Designing a minibinder for a nicotinamide-nucleotide amidohydrolase family protein

The starting design is a 63-residue minibinder that sits against a nicotinamide-nucleotide amidohydrolase family protein from an Actinomycetes bacterium. All structures here are predicted, and each effect comes from comparing computed interfaces rather than from measurement.

Target sequence: MKDVTSEMVKRVIALLRERGETLSVAESLTGGGLGAAITMIPGASEVFAGGVITYTNAAKIAQVAVSEETLKTHGAVSEECAIEMATGVQALLSTTWAISTTGVAGPDPVDDLPVGTVWIAITGAGQVAGEVAAHTLELALSGDRHSIQIGTIASAIASFERILIS

Starting binder: MEEQIEKAKAELKGLGFEFTIGPDGRAVASASEDWRVVVRDPNEKIKLALVRDVAEIIKEALQ

Modelled complex:
């Protein structure tokens, strides 16, 4: 998993550099692991602006402007929250692209959602006129907390690479 | 698009995933061990590519 993720990050950084584009992240369940995976690759600072770890609802509201209505209506582990986390950090750090991760790493369920429920959102330059373009994925992952976090990180990076080459 | 869907289905089956298009148009790949990837994307080509790529990553996590 580490080697596959590192190779994907290398390619993502090269693509962003070639395009003159930048990336930020807003992490919940992955706890900084997505940002860490990116920064392990030399040269990441040329394209990666950084991110936030919005682990609590209060942090999501305060740092990336997730609405209280979204949290009340859909919860923190939802497509709607993932989209707002990504758009919030994109605006906060003024990056071309943003990736968000939110989900249930366990061992206990959250909001009656099973362990391994994960949402990923990717927002950026692919916007359609008059519409906010967000690419979203829902995962159902099995395994322990660590496996769920690792699978989320790898999936987020693989998804972003696919979007960049498409 | 029918051809692209059948290609994705065959590739995902080779990875151990059953592929379907859900009632709301979402692309769904699931394995017998309850691993699931659901993608919603207005671009059909990206949607099919994402579900296939992410399913492959998840399969590696199982091993």
């Amino acid at each position: 998993m580490k080697d596959v993720t590192s190779e994907m990050v290398k390619r993502v950084i090269a693509l962003l550099r070639e395009r003159g584009e930048t990336l930020s992240v807003a992490e919940s369940l992955t706890g900084g692991g997505l940002g860490a995976a990116i920064t392990m690759i030399p040269g990441a600072s040329e394209v990666f602006a950084g991110g936030v770890i919005t682990y609590t609802n209060a942090a999501k509201i305060a740092q990336v402007a997730v609405s209280e209505e979204t949290l009340k209506t859909h919860g923190a582990v939802s497509e709607e929250c993932a989209i707002e986390m990504a758009t919030g950090v994109q605006a906060l750090l003024s990056t071309t692209w943003a990736i968000s991760t939110t989900g249930v790493a366990g061992p206990d369920p959250v909001d009656d959602l099973p362990v391994g429920t994960v949402w990923i959102a990717i927002t950026g330059a692919g916007q359609v006129a008059g519409e906010v373009a967000a690419h979203t994925l829902e995962l159902a992952l099995s395994g322990d907390r660590h496996s769920i976090q690792i699978g989320t990180i790898a999936s987020a990076i693989a998804s972003f690479e696919r979007i960049l080459i498409s | 698009m029918e051809e692209q869907i059948e290609k994705a289905k065959a590739e995902l089956k080779g990875l151990g995933f059953e592929f379907t298009i859900g009632p709301d148009g979402r692309a769904v790949a699931s394995a017998s061990e309850d691993w699931r990837v659901v993608v919603r994307d207005p671009n059909e080509k990206i949607k099919l590519a994402l579900v296939r790529d992410v399913a492959e990553i998840i399969k590696e996590a199982l091993q």

The binder's third strand pairs with a target strand, through backbone hydrogen bonds from binder Arg36 and Val38 to target Ala140 and Glu138. Its second helix lies across target Leu137, Leu141 and the helix bearing Ser159 and Arg162. Salt bridges join binder Arg40 to target Glu79 and binder Asp53 to target Arg162. Every swap is made in the binder, on the best design so far, called the current lead.

1. The first design puts glutamate in place of Leu50, a second-helix residue that rests against target Ser159 and Arg162. The binder bearing this swap is predicted to engage the target far less tightly than the starting design does. No reliable bound arrangement emerges. Although an arginine is nearby, the cost of burying a charge between the helices probably outweighs any attraction.

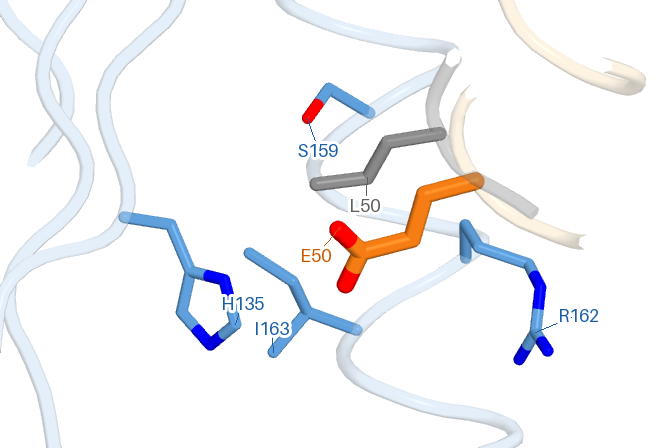
Glutamate in place of Leu50 near target Ser159 and Arg162, with the old side chain gray, the new one orange and target residues blue. In every panel, a dashed line is a polar contact in that particular model; only those that persist from model to model count as bonds in the text.

2. Glutamine goes in place of Asp41, a loop residue hydrogen-bonded to target His135, and phenylalanine in place of Ile46, which meets target Ser166 from the second helix. This variant shows much poorer predicted binding, and its position on the target is uncertain. A disturbed hydrogen bond or a crowding ring could be responsible, but the two cannot be separated.

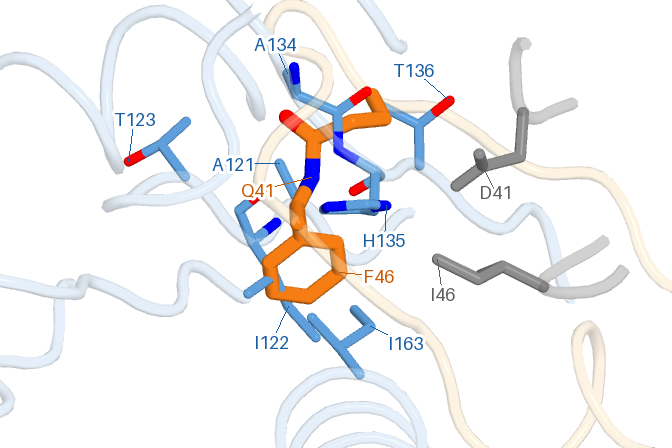
Glutamine at 41 and phenylalanine at 46, laid onto the earlier design's pose near target His135 and Ile163.

3. Lysine in place of Arg40, the strand residue paired with target Glu79, comes with leucine in place of Glu60, which only grazes target Met1 and Val4. These swaps are expected to leave binding about as it is. Lys40 keeps the salt bridge and Leu60 finds no lasting partner, so the interface chemistry changes little. The starting design remains the current lead.

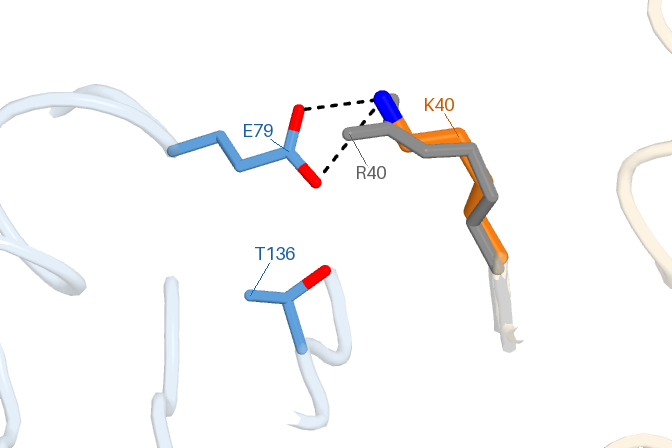
Lysine in place of Arg40, with target Glu79 and Thr136.

4. This design has serine in place of Glu33, a loop residue with no regular target contact, and methionine in place of Leu50, beside target Ser159 and Arg162. For this pair, the model expects binding to fall. Ser33 stays clear of the target. Met50 keeps target Ser159 but trades Arg162 for Leu137 and Ile163, while binder Val54 gains target Ser155. The longer, flexible chain may fit less snugly, though the loop swap could also contribute.

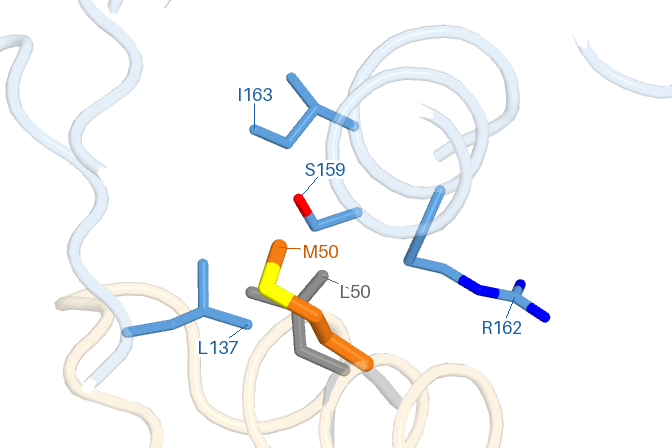
Methionine in place of Leu50, among target Leu137, Ser159, Arg162 and Ile163.

5. On the second helix, arginine goes in place of Ile46, which touches target Ser166, and isoleucine in place of Leu50, which touches target Ser159 and Arg162. On this prediction, the swaps would make binding stronger, and both pass into the current lead. Arg46 spans target Arg162, Ile163 and Ser166, and Ile50 keeps leucine's partners. Binder Arg26 gains a salt bridge to target Glu79 and binder Leu62 reaches target Leu141, while binder Ile57 loses target Ala158. Arginine's long stem plausibly covers more surface, but neither swap can be credited alone.

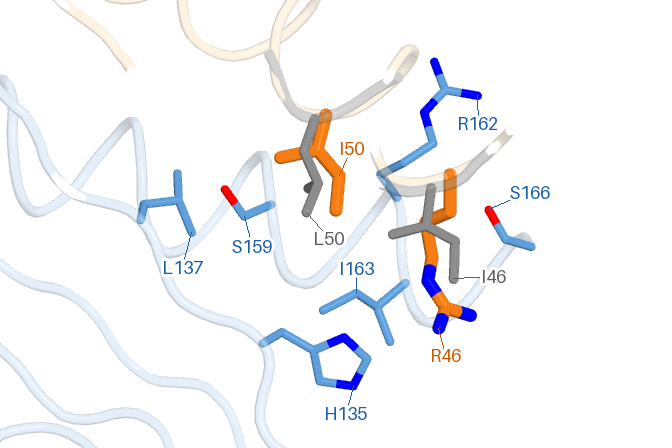
Arginine at 46 and isoleucine at 50, facing target Ser159, Arg162, Ile163 and Ser166.

6. Tyrosine goes in place of Arg36, which in the current lead bonds to the backbone of target Ala140 and forms a salt bridge with Glu138. Tryptophan goes in place of Ala49, a helix residue against target Arg162. The resulting binder is predicted to engage the target far less tightly than the current lead does. Tyr36 keeps the backbone bond and lies against both partners, but offers target Glu138 a hydrogen bond instead of a charge. Trp49 still meets target Arg162. The lost charge pair, the added bulk or both may explain the drop.

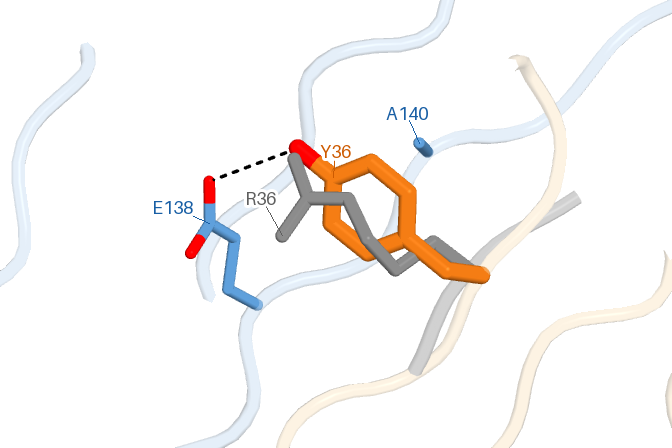
Tyrosine in place of Arg36, with target Glu138 and Ala140.

7. Next comes leucine in place of Phe19, a first-strand residue with no sustained target contact. The variant shows essentially unchanged predicted binding and is not carried forward. Leu19 also stays off the target, and presumably one hydrophobic side chain serves about as well as the other here.

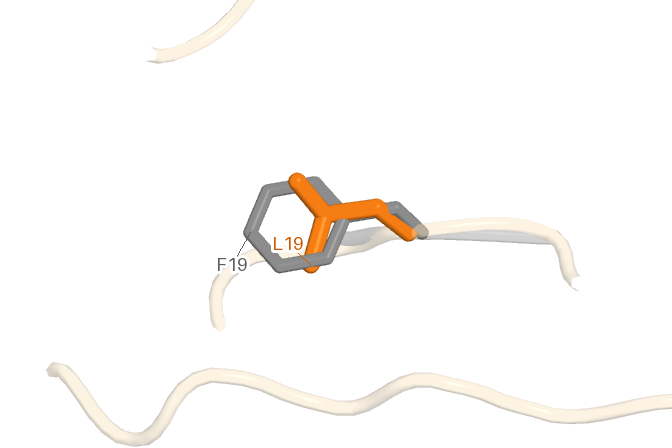
Leucine in place of Phe19, with no target residue close enough to draw.

8. Phenylalanine goes in place of Ile50, which lies against target Ser159 and Arg162, and aspartate in place of Glu60, now without a regular target partner. The pair is expected to weaken binding greatly, and the model cannot place the binder with confidence. The ring is the likelier cause, since it must fit where the helices already meet.

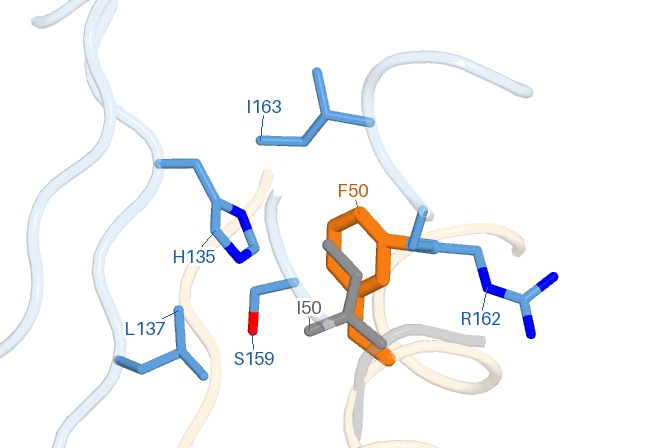
Phenylalanine in place of Ile50, among target Leu137, Ser159, Arg162 and Ile163.

9. Histidine goes in place of Arg40, which pairs with target Glu79 and bonds to the backbone of Thr136, and lysine in place of Glu60, which has no such partners. Here the model expects binding to hold, so the current lead stays. His40 keeps the backbone bond but loses the salt bridge, and Lys60 remains off the target. The salt bridge therefore seems dispensable, perhaps because binder Arg26 also pairs with target Glu79 in the current lead.

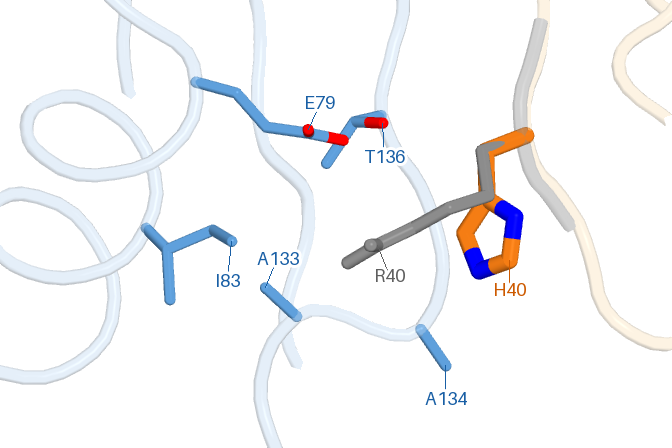
Histidine in place of Arg40, near target Glu79, Ile83 and Thr136.

10. Aspartate in place of Glu60, a helix residue without lasting target contact, is now tried alone. On this prediction, it would make binding about the same, and it is not kept. Asp60 finds no partner either. Since this swap is tolerated, the large loss in design 8 points to Phe50.

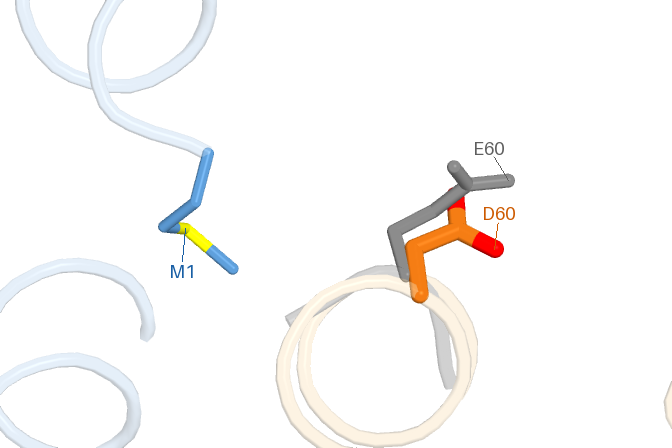
Aspartate in place of Glu60, with target Met1.

11. Threonine goes in place of Pro42, a loop residue that brushes target Ala134, and leucine in place of Ile58, which meets target Leu141 from the second helix. This binder is predicted to engage the target less tightly than the current lead does. Thr42 makes no lasting contact, while Leu58 touches target Leu141 and Gly151. Binder Val39, Arg46 and Leu62 lose target Leu137, Arg162 and Leu141, respectively. Either a looser loop or different branching at 58 might shift the binder in this way.

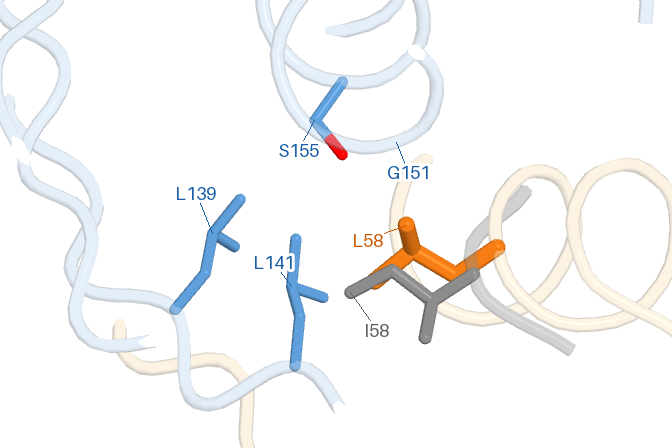
Leucine in place of Ile58, near target Leu139, Leu141 and Gly151.

12. Phenylalanine in place of Val37, the strand residue against target Leu139, comes with tyrosine in place of Glu60, which lies off the target. The variant shows much poorer predicted binding. Phe37 still meets target Leu139 and Tyr60 just skims target Val4, but binder Arg46 and Leu62 lose target Arg162 and Leu141. Position 60 has tolerated several swaps, so a ring at 37 wedging the surfaces apart is the likelier explanation, though it is not tested alone.

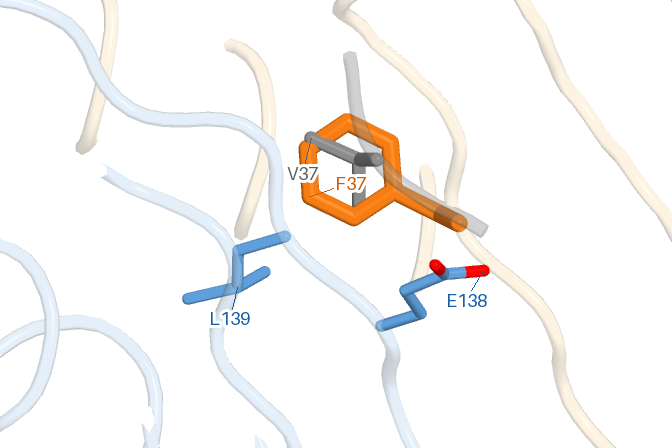
Phenylalanine in place of Val37, with target Glu138 and Leu139.

13. Glutamine goes in place of Arg46, which spans target Arg162, Ile163 and Ser166, and leucine in place of the unpartnered Glu60. These swaps are expected to weaken binding sharply, and no dependable complex is predicted. Leu60 appeared harmless in design 3, so suspicion falls on glutamine, which has less reach than arginine and less hydrophobic surface than either arginine or isoleucine.

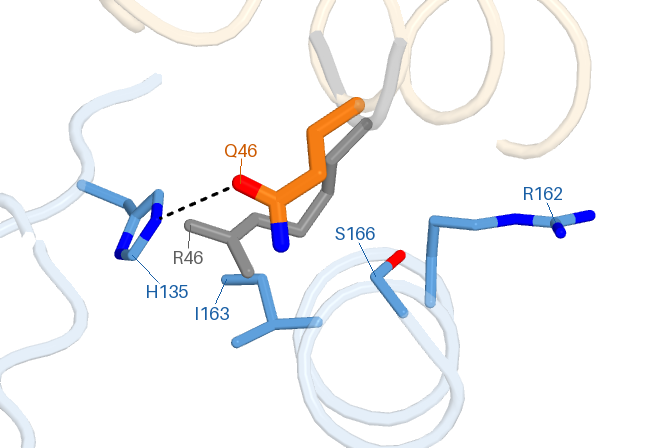
Glutamine in place of Arg46, near target Arg162, Ile163 and Ser166.

14. This design puts lysine in place of Leu62, which touches target Leu141 and Ser147 from the end of the second helix. The model expects binding to hold, and the current lead is retained. Lys62 makes no lasting contact, and binder Ala61 loses target Met1. These peripheral contacts apparently contribute little.

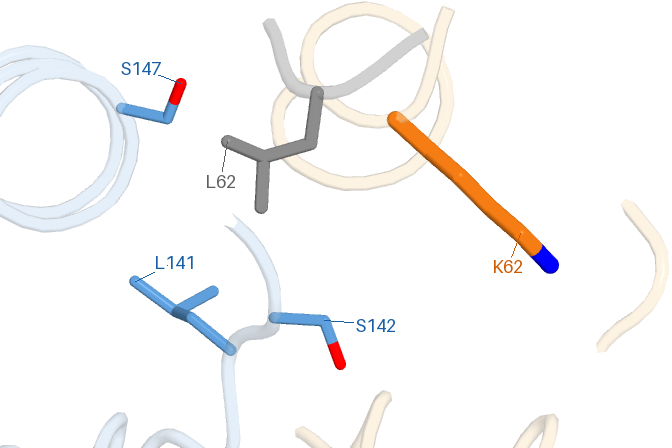
Lysine in place of Leu62, near target Leu141, Ser142 and Ser147.

15. Methionine goes in place of Ile58, the helix residue against target Leu141. On this prediction, the swap would make binding stronger, and it joins the current lead. Met58 keeps the same partner. Binder Asp34 gains a backbone hydrogen bond with target Ser142, and binder Arg36 settles against target Ala140. Less favorably, binder Leu62 loses target Ser147 and binder Arg52 approaches the like-charged target Arg162. An unbranched, flexible side chain may let the neighboring strands pair more fully.

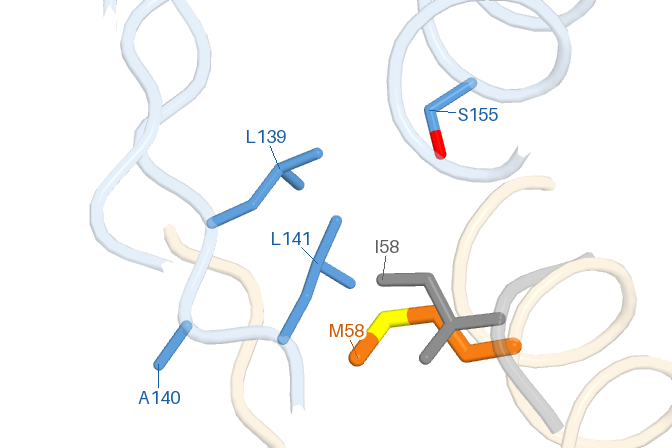
Methionine in place of Ile58, near target Leu139, Ala140, Leu141 and Ser155.

16. Glycine goes in place of Arg46, which covers target Arg162, Ile163 and Ser166. The binder bearing this swap is predicted to engage the target far less tightly than the current lead does, and its placement becomes unreliable. Glycine offers no side chain to this patch and tends to destabilize helices, and both effects may matter.

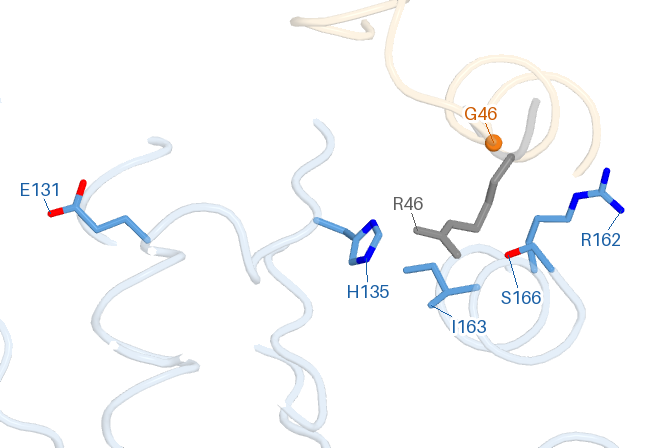
Glycine in place of Arg46, near target Arg162, Ile163 and Ser166.

17. Histidine goes in place of loop residue Asp34, and threonine in place of strand residue Val38, which make backbone hydrogen bonds with target Ser142 and Glu138, respectively. The variant shows poorer predicted binding and is set aside. Those bonds survive and binder Met58 gains target Leu139, but binder Arg36 loses its salt bridge to target Glu138 and binder Val54 loses target Leu137. These indirect losses may explain the result, though the contacts do not show which swap causes them.

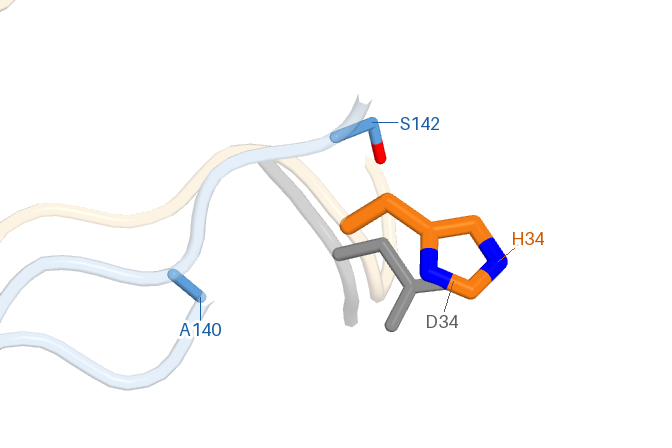
Histidine in place of Asp34, with target Ala140 and Ser142.

The best overall is design 15, with arginine in place of Ile46, isoleucine in place of Leu50 and methionine in place of Ile58. Its modelled interface is confident, and it is predicted to bind far better than the starting design.

Final binder: MEEQIEKAKAELKGLGFEFTIGPDGRAVASASEDWRVVVRDPNEKRKLAIVRDVAEIMKEALQ

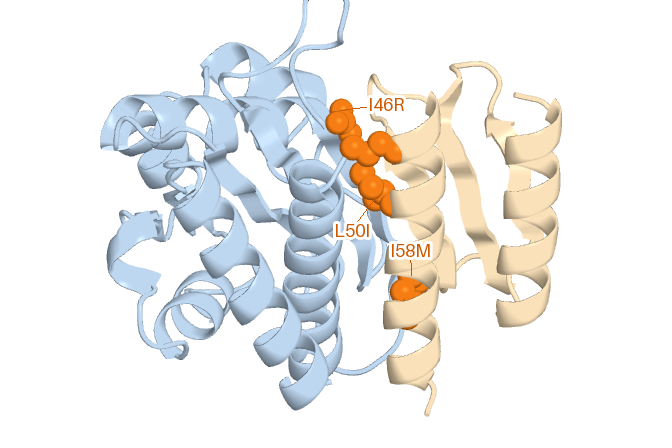
The final complex, with the target pale blue, the binder pale orange and the side chains that differ from the start as orange spheres.

The predictions favor a binder that pairs along the target strand from Thr136 to Ser142 and covers the neighboring hydrophobic surface with a helix. On the binder strand, they favor arginine at 36 for target Glu138 and compact valines at 37 and 39 for target Leu139 and Leu137. On the binder helix, they favor long arginine at 46 across target Arg162, Ile163 and Ser166, a branched aliphatic residue at 50 against target Ser159, and flexible methionine at 58 against target Leu141. Binder Asp53 also pairs with target Arg162, and binder Val54 and Ile57 add hydrophobic cover, though these three are never varied.

Binder positions 19, 40, 60 and 62 appear more forgiving. The predictions argue against glutamate or phenylalanine at 50 and glycine at 46. With less certainty, because the swaps come in pairs, they also disfavor methionine at 50, glutamine or phenylalanine at 46, and aromatic rings at 36, 37 or 49.